Nanobody substitutions against the glycine cleavage system H protein of Nostoc sp.

This site on the Nostoc glycine cleavage system H protein poses a mixed chemical problem. Valines and a phenylalanine lie among several glutamates, next to backbone groups available for hydrogen bonding. A binder has to cover the nonpolar surface while compensating any polar groups that it takes away from water.

Target sequence: MSSFEYPQDLRYLDTHEYVRLDGEIATIGITEFAVDQLGDVVFLELPDIGDLLTKGDTFGSIESVKAVENLNAPITGTVVERNEILVESPEAVADDPYGEGWFLKVRVNDPDEVNDALTADEYRAEVEGE

Starting nanobody (VHH, 125 residues): QVQLQESGGGLVQPGSSLRLSCAASGFTFSDYIMHWVRQAPGKGPEWVSIIAPDPRRKNYATSVKGRFSISRDNPSKTLYLQMNSLRPEDSAVYYCARDILIPGPHRYLRGMDYRGQGTQVTVSS

The predicted pose of the binder on its target:
């Protein structure tokens, strides 16, 4: 069994972004598995409040000492909050990826878009079966 | 040809400070992300710090955060590491390196281009 957590209230991309939908507001971040794969995170580039995310498009990037990776949007919507504490200290994502380590809050256009993303069980099968 | 020359090391007591320098030539220094890396005898390389061309974008290994400060002077093509509150575990040869991004199918891999001999830092009581 993996020691990683896969919260059941989230939906996931196979590129390791998660989305938590609460009404019309979606919280976006990356999984504990992704943080472990990246190692020491050194830079985080996120869009500004008011910017549009389009499902399937790159919305930002995350850099570690090992790699530079794009961040892919799980849903379409407008950025309403940006985690400025994390942008300033991106290594802190490792402390609490599903809580304090959130990246953006987005007002979604169509909440049903999240149904295209993986459930926790499906995501776990993807990352642990590979 | 690309050159990097480290200096400023020495033998000091715990709690001391040192300032390392890395003189660069043979490339456009102001375009590159730069690193400090250290290597103690019998151990693998340990990443210490990173700084982007915009010097406000920088970060540190957990083991040195709060004690070390990276900076750069782009006109003089010089990278610095200010090391405060030195500890015996900081003893190592310190190298500067250019950041090299290697394209992959889905991401860039980060490599480090070492060109100098390093500078020895020894912290002992």
């Amino acid at each position: 069994m993996s020691s990683f957590e896969y919260p059941q209230d989230l939906r996931y991309l196979d590129t390791h972004e998660y989305v938590r939908l609460d009404g019309e507001i979606a919280t976006i971040g990356i999984t504990e598995f992704a943080v472990d794969q990246l190692g020491d995170v050194v830079f985080l580039e996120l869009p500004d409040i008011g910017d549009l995310l389009t499902k399937g498009d790159t919305f930002g990037s995350i850099e570690s000492v090992k790699a530079v990776e794009n961040l892919n949007a799980p849903i379409t919507g407008t950025v309403v909050e940006r985690n400025e504490i994390l942008v300033e200290s991106p290594e802190a994502v490792a402390d609490d990826p599903y809580g304090e380590g959130w990246f953006l809050k987005v007002r979604v256009n169509d909440p049903d878009e999240v149904n295209d993303a993986l459930t926790a069980d499906e995501y776990r099968a993807e990352v642990e079966g590979e | 040809q690309v050159q990097l020359q480290e200096s400023g090391g020495g033998l000091v007591q715990p709690g001391s400070s040192l300032r390392l320098s890395c003189a660069a030539s043979g490339f456009t220094f102001s375009d590159y992300i730069m690193h400090w890396v250290r290597q103690a005898p019998g151990k693998g390389p340990e990443w210490v710090s990173i700084i982007a061309p915009d010097p406000r974008r920088k970060n540190y290994a957990t083991s040195v955060k709060g004690r070390f400060s990276i900076s750069r002077d782009n006109p003089s093509k010089t990278l610095y590491l200010q090391m405060n509150s030195l500890r015996p575990e900081d003893s190592a040869v310190y190298y500067c390196a250019r950041d090299i991004l290697i394209p992959g199918p889905h991401r860039y891999l980060r490599g480090m281009d070492y060109r100098g001999q390093g500078t020895q830092v020894t912290v002992s009581s």

Structures and binding outcomes alike were predicted by computer, and none was measured in the lab. Numbering runs sequentially along each chain and follows no antibody scheme.

In the starting model, the binder's framework residue W47 and CDR2 residue I50 together covered target V42, F43 and V65. Binder R57, N59 and K65 made polar contacts nearby, while CDR3 lay along the target's E63 to E69 stretch. Each mutant was built on the incumbent, meaning the best design up to that point, and compared with it. All substitutions are in the binder, and target residues are marked as such.

1. Relative to the incumbent, G104Q+R107Y was predicted to favor complex formation. In CDR3, R107 had rested against target A67 and E69 and formed a salt bridge with the glutamate. Tyrosine gave up the charge pair but still lay against target E69, so that bridge appeared dispensable. Position 104 made no lasting target contact as either glycine or glutamine. The contacts did not explain the gain, and neither substitution was tested alone. Both were carried forward.

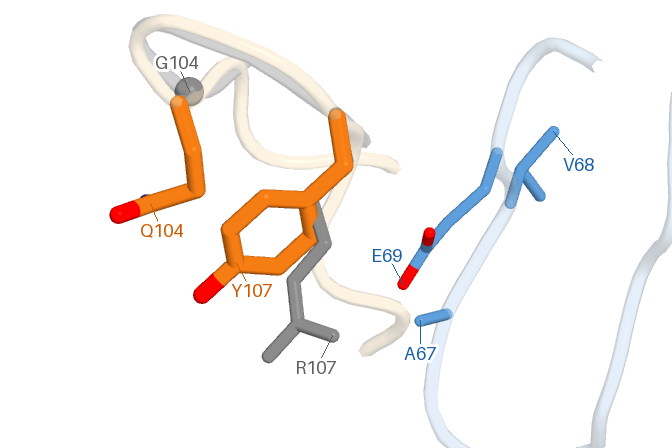
R107Y and G104Q are shown with target A67, V68 and E69, with old side chains in gray, new ones in orange and target residues in blue. Here and below, any dashes link polar atoms that lie close in one sampled model; some don't hold up in repeat predictions, and the text doesn't count them.

2. The predicted effect of N59F+Y107P on binding was strongly unfavorable. N59 in CDR2 had hydrogen-bonded to the backbone of target V42 and to target E91, and Y107 had touched target E69. The mutant could not be placed reliably on the target. Phenylalanine cannot replace the amide's hydrogen bonds, and proline restricts the loop backbone, so either could have been responsible. The incumbent stayed.

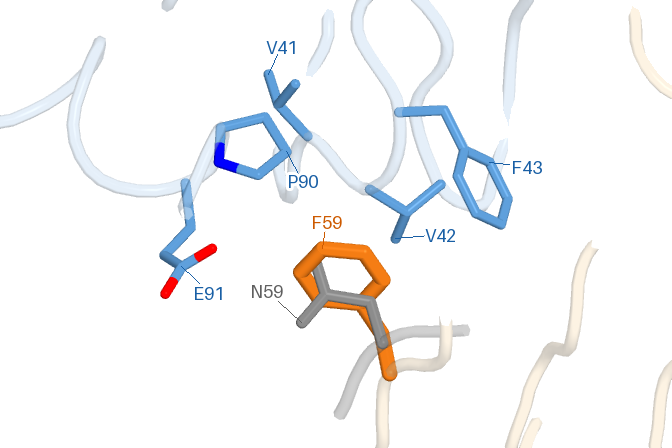
N59F is shown with target V41, V42, F43, P90 and E91.

3. The Y108R+M112L mutant's modelled grip on the target was looser than before. Y108 in CDR3 had shared a main-chain hydrogen bond with target V68, which arginine kept while adding some packing against that valine. M112, also in CDR3, had only grazed target V65, and leucine made no consistent contact. These small differences did not account for the loss, and the pair was dropped.

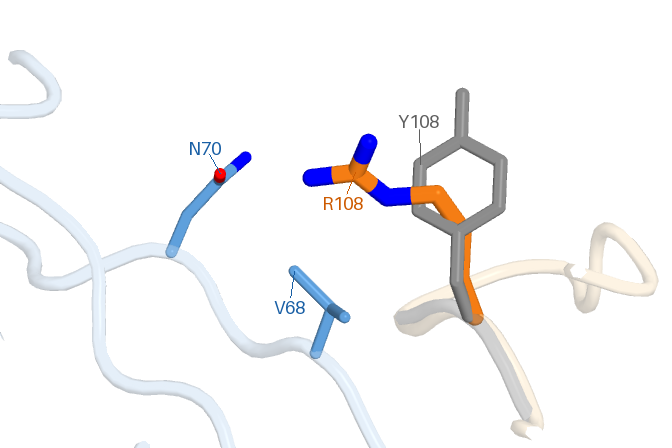
Y108R is shown with target V68 and N70.

4. Compared with the incumbent, R57I+Y108G was predicted to disfavor complex formation strongly. R57 in CDR2 had lain against target F43 while forming salt bridges with target E45 and E63. No dependable binding geometry emerged for the mutant. Isoleucine cannot pair with either carboxylate, and glycine may have loosened the backbone that bonded to target V68, but the two effects could not be separated. Neither substitution was kept.

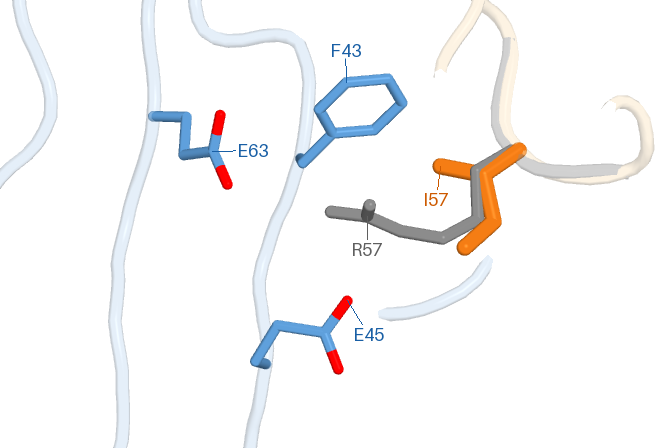
R57I is laid onto the earlier design's pose beside target F43, E45 and E63.

5. For R110K, the computed effect on binding was unfavorable. R110 in CDR3 had formed a salt bridge with target E63 and a hydrogen bond to the backbone of target S64. It had also packed against target V65 and K66, sharing a main-chain hydrogen bond with the latter. Lysine retained all of this and added packing against target E63, A67 and V68, but binder D99 now sat close to the like charge of target E63. Arginine's broad guanidinium group may have served this acidic spot better than lysine's compact ammonium group. R110 was retained.

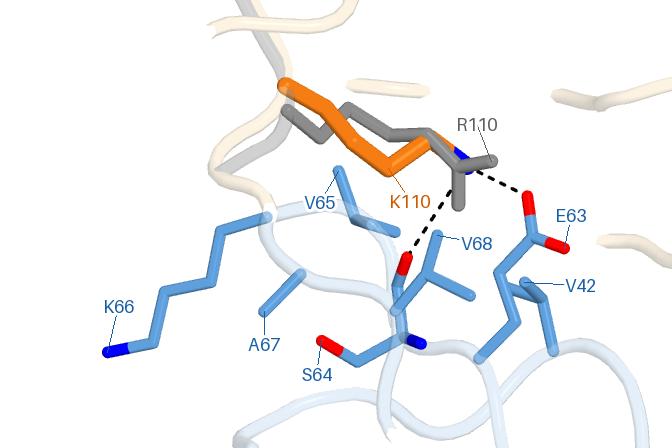
R110K is shown with target V42 and the E63 to V68 stretch.

6. With R110M, the predicted grip was far looser than the incumbent's. Methionine offers a long, flexible side chain that might cover target V65, but it cannot reproduce arginine's salt bridge to target E63 or donate a side-chain hydrogen bond to target S64. The mutant's position on the target was uncertain, and it was rejected. This single substitution suggested that length and nonpolar packing were not enough here.

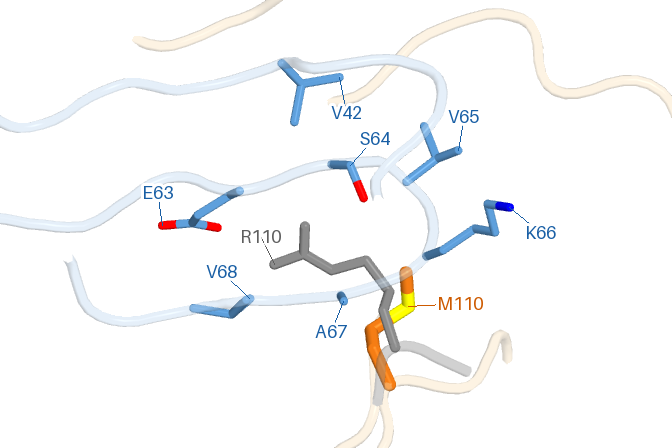
R110M is overlaid on the earlier design's pose, with target V42 and E63 to V68.

7. Relative to the incumbent, R110A seemed in the model to disfavor complex formation heavily. Alanine removed the charge that had faced target E63, along with most of the side chain that had lain against target V65 and K66. Its backbone could in principle still bond to target K66, but no convincing complex was obtained, which pointed to a need for the side chain itself. The incumbent was unchanged.

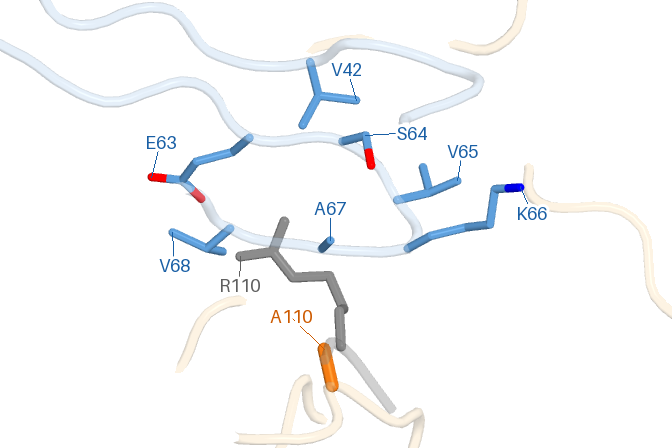
R110A is placed on the earlier design's pose beside target V42 and E63 to V68.

8. The effect computed for I33Y+R110F was strongly unfavorable to binding. I33 in CDR1 had made only glancing contact with target E63, the salt-bridge partner of R110. The mutant put two uncharged rings near that carboxylate's former partners and had no well-defined docking arrangement. Losing arginine was a plausible cause, given the single substitutions at 110, though the tyrosine's contribution remained unknown. Both were discarded.

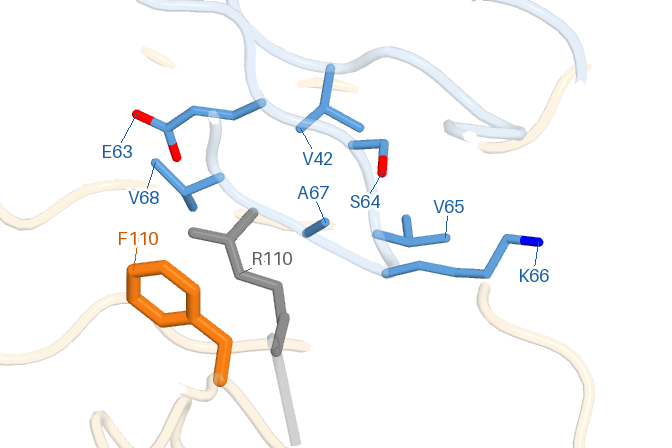
R110F is superimposed on the earlier design's pose, with target V42 and E63 to V68.

9. The R57K+Y108N mutant was expected to hold the target far more loosely. Lysine preserved the charge at 57, but it may have been unable to span target E45 and E63 while lying against target F43 as arginine had. Asparagine removed the ring from the residue whose backbone bonded to target V68. The modelled complex was too uncertain to show new contacts, and neither substitution could be blamed individually. The incumbent stood.

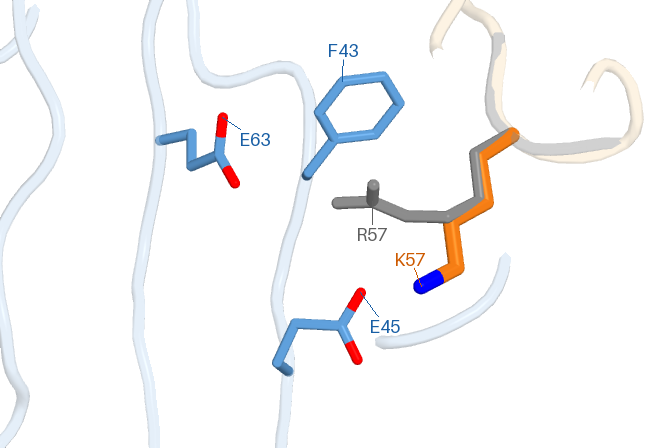
R57K is laid onto the earlier design's pose near target F43, E45 and E63.

10. Against the incumbent, N59D was predicted to disfavor complex formation. Aspartate still rested on target V42, but it lost asparagine's hydrogen bonds to that residue's backbone and to target E91. It also placed a negative charge beside that glutamate. Since the two side chains are nearly the same shape, the likely cause was the exchange of a hydrogen-bond donor for a repelling carboxylate. Extra packing between binder R57 and target E45 did not make up the difference, and N59 was kept.

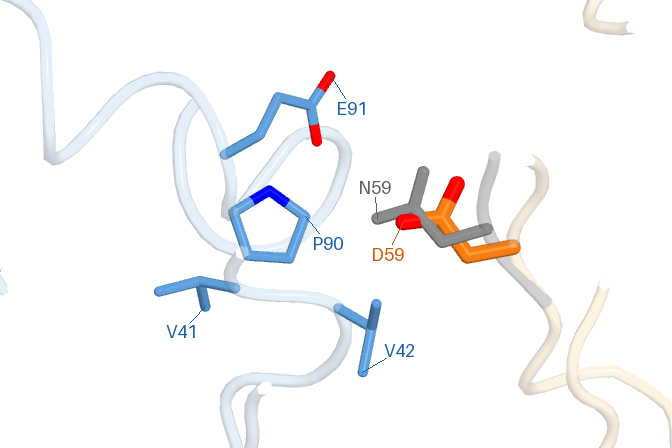
N59D is shown with target V41, V42, P90 and E91.

11. The predicted effect of G111V+M112W on binding was favorable. Neither glycine nor valine at CDR3 position 111 made persistent contact with the target, and tryptophan at 112 merely brushed target V65, as methionine had. Direct contacts therefore offered no explanation. Valine might have restricted the loop's motion, or the pair might have changed its internal packing. This mutant became the incumbent, carrying both substitutions along with Q104 and Y107.

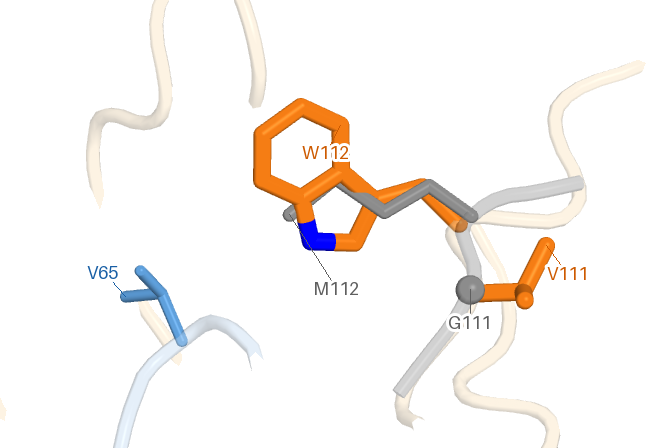
M112W and G111V are shown with target V65.

12. The L109F+R110N mutant's computed grip was far looser than the new incumbent's. L109 in CDR3 had only skimmed target K66, whereas R110 had engaged target E63 through K66. Asparagine can donate hydrogen bonds, but it is neutral and probably too short to stand in for arginine. No reliable complex was predicted, and the phenylalanine's share of the loss was unresolved. Neither substitution went forward.

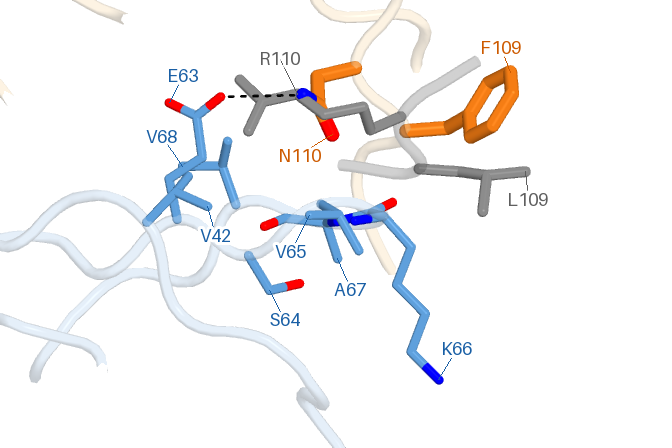
R110N and L109F are shown with target V42 and E63 to V68.

13. Relative to the incumbent, L101V+R110S was computed to disfavor complex formation by a wide margin. L101 in CDR3 had packed against target V68, close to the stretch held by R110. The mutant docked differently, with V101 against target G50 and S110 touching target R107 and making a backbone hydrogen bond to it. These contacts more likely reflected the loss of the original anchoring than a useful second site. The mutant was set aside.

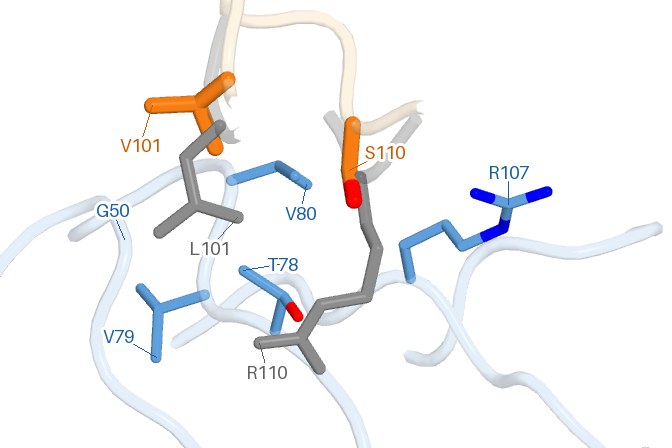
R110S and L101V are shown with the old binder laid onto the new pose, near target G50, T78, V79, V80 and R107.

14. For L101F+R110Q, the modelled effect on binding was strongly unfavorable. Glutamine reaches farther than asparagine but still offers no positive charge to target E63. Phenylalanine put a larger, flatter group where leucine had met target V68. With no trustworthy placement of the mutant, and with arginine removed at the same time, little could be learned about position 101. The incumbent remained.

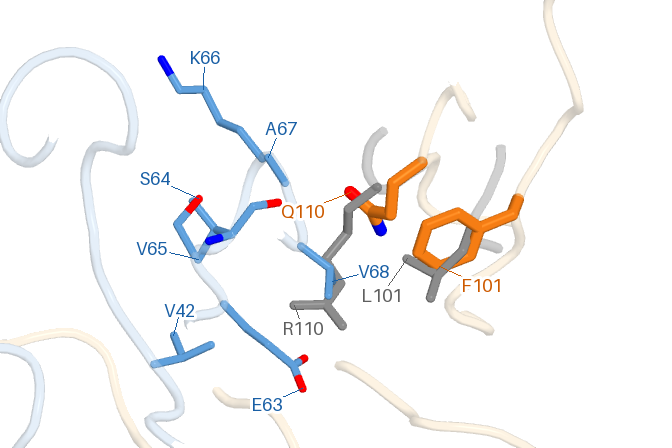
R110Q and L101F are overlaid on the earlier design's pose beside target V42 and E63 to V68.

15. The predicted hold of I50W+R110L on the target was far weaker than before. I50 had fitted against target V42 and F43, where a bulky indole may have caused crowding. Leucine at 110, like methionine, lacked the side-chain groups to engage target E63 and S64. The prediction did not settle on a credible complex, so the crowding remained conjecture. Both substitutions were rejected.

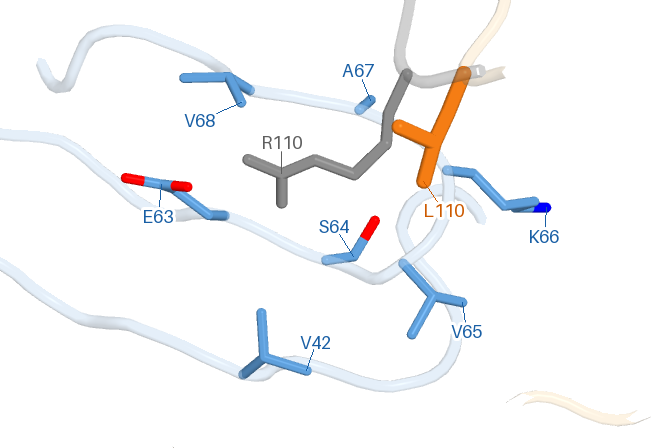
R110L is laid onto the earlier design's pose, with target V42 and E63 to V68.

16. Compared with the incumbent, W112L was predicted to favor complex formation. Tryptophan's marginal contact with target V65 disappeared, and leucine made no regular contact in its place, so the interface did not explain the gain. A smaller aliphatic side chain may have fitted better within the loop beside V111. Leucine had also appeared here in mutant 3, but alongside R108 and G111, which showed why a paired result should not be assigned to each of its parts. L112 was carried forward.

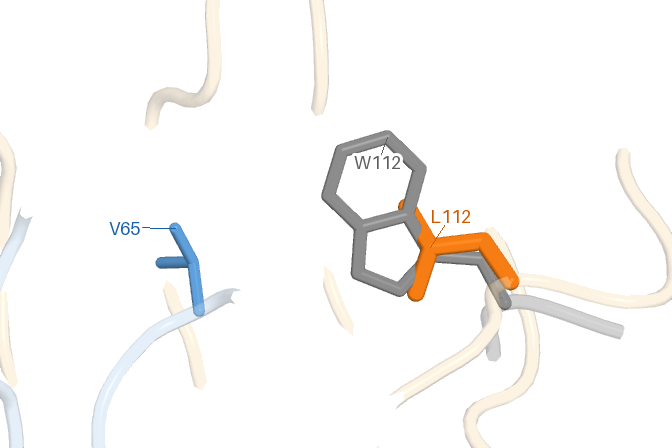
W112L is shown with target V65.

17. The computed effect of N59D+Y108A on binding was strongly unfavorable. Aspartate again kept its packing against target V42, lost both hydrogen bonds and faced the like charge of target E91. A108 preserved the main-chain bond to target V68, but neighboring Y107 lost a contact with target A67 that it made in the incumbent. The drop exceeded that for N59D alone, suggesting that the Y108 ring helped to shape the loop, although the two mutants had different backgrounds. The pair was not adopted.

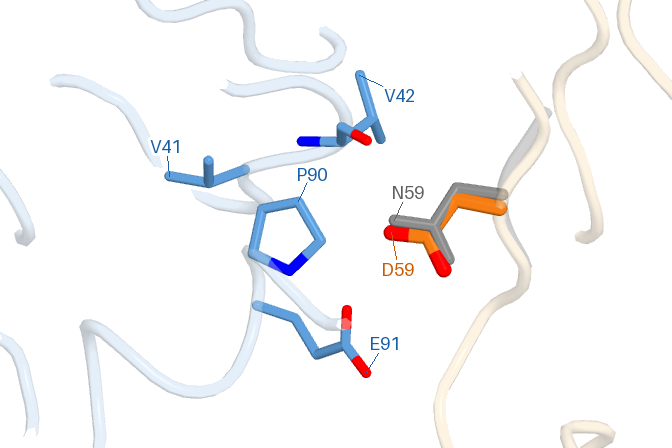
N59D is shown beside target V41, V42, P90 and E91.

The best design overall was mutant 16, which differed from the start by G104Q+R107Y+G111V+M112L. Its predicted binding was far better than the starting nanobody's, and its interface was modelled with confidence.

Final sequence: QVQLQESGGGLVQPGSSLRLSCAASGFTFSDYIMHWVRQAPGKGPEWVSIIAPDPRRKNYATSVKGRFSISRDNPSKTLYLQMNSLRPEDSAVYYCARDILIPQPHYYLRVLDYRGQGTQVTVSS

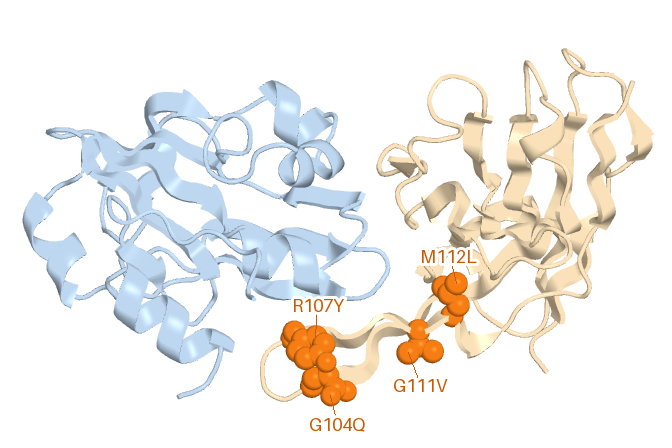
The whole final complex is shown with the target in pale blue, the binder in pale orange and the side chains that differ from the start as orange spheres.

For this target, the predictions most clearly favored arginine at binder position 110, where it paired with target E63 and bonded to the adjoining backbone. Lysine was a poorer substitute, and every mutant with a neutral residue there fared far worse. At 59 they favored a neutral amide able to hydrogen-bond to target V42 and E91, with no negative charge beside that glutamate. Arginine at 57, bridging target E45 and E63, and tyrosine at 108, with its backbone bonded to target V68, also looked worth preserving, although both were changed only in double mutants.

Around these, the modelled interface used hydrophobic W47, I50 and L101 to cover the target's valines and phenylalanine, Y107 to lie against target A67 and E69, and binder K65 to pair with target E91. None of those positions was tested alone. The predicted gains came from CDR3 positions with peripheral contacts or none, ending in Q104, Y107, V111 and L112. The predictions thus favored varying that part of the loop while avoiding an acid at 59, the loss of either arginine at 57 or 110, and changes likely to disturb the backbone pairing with target K66 and V68.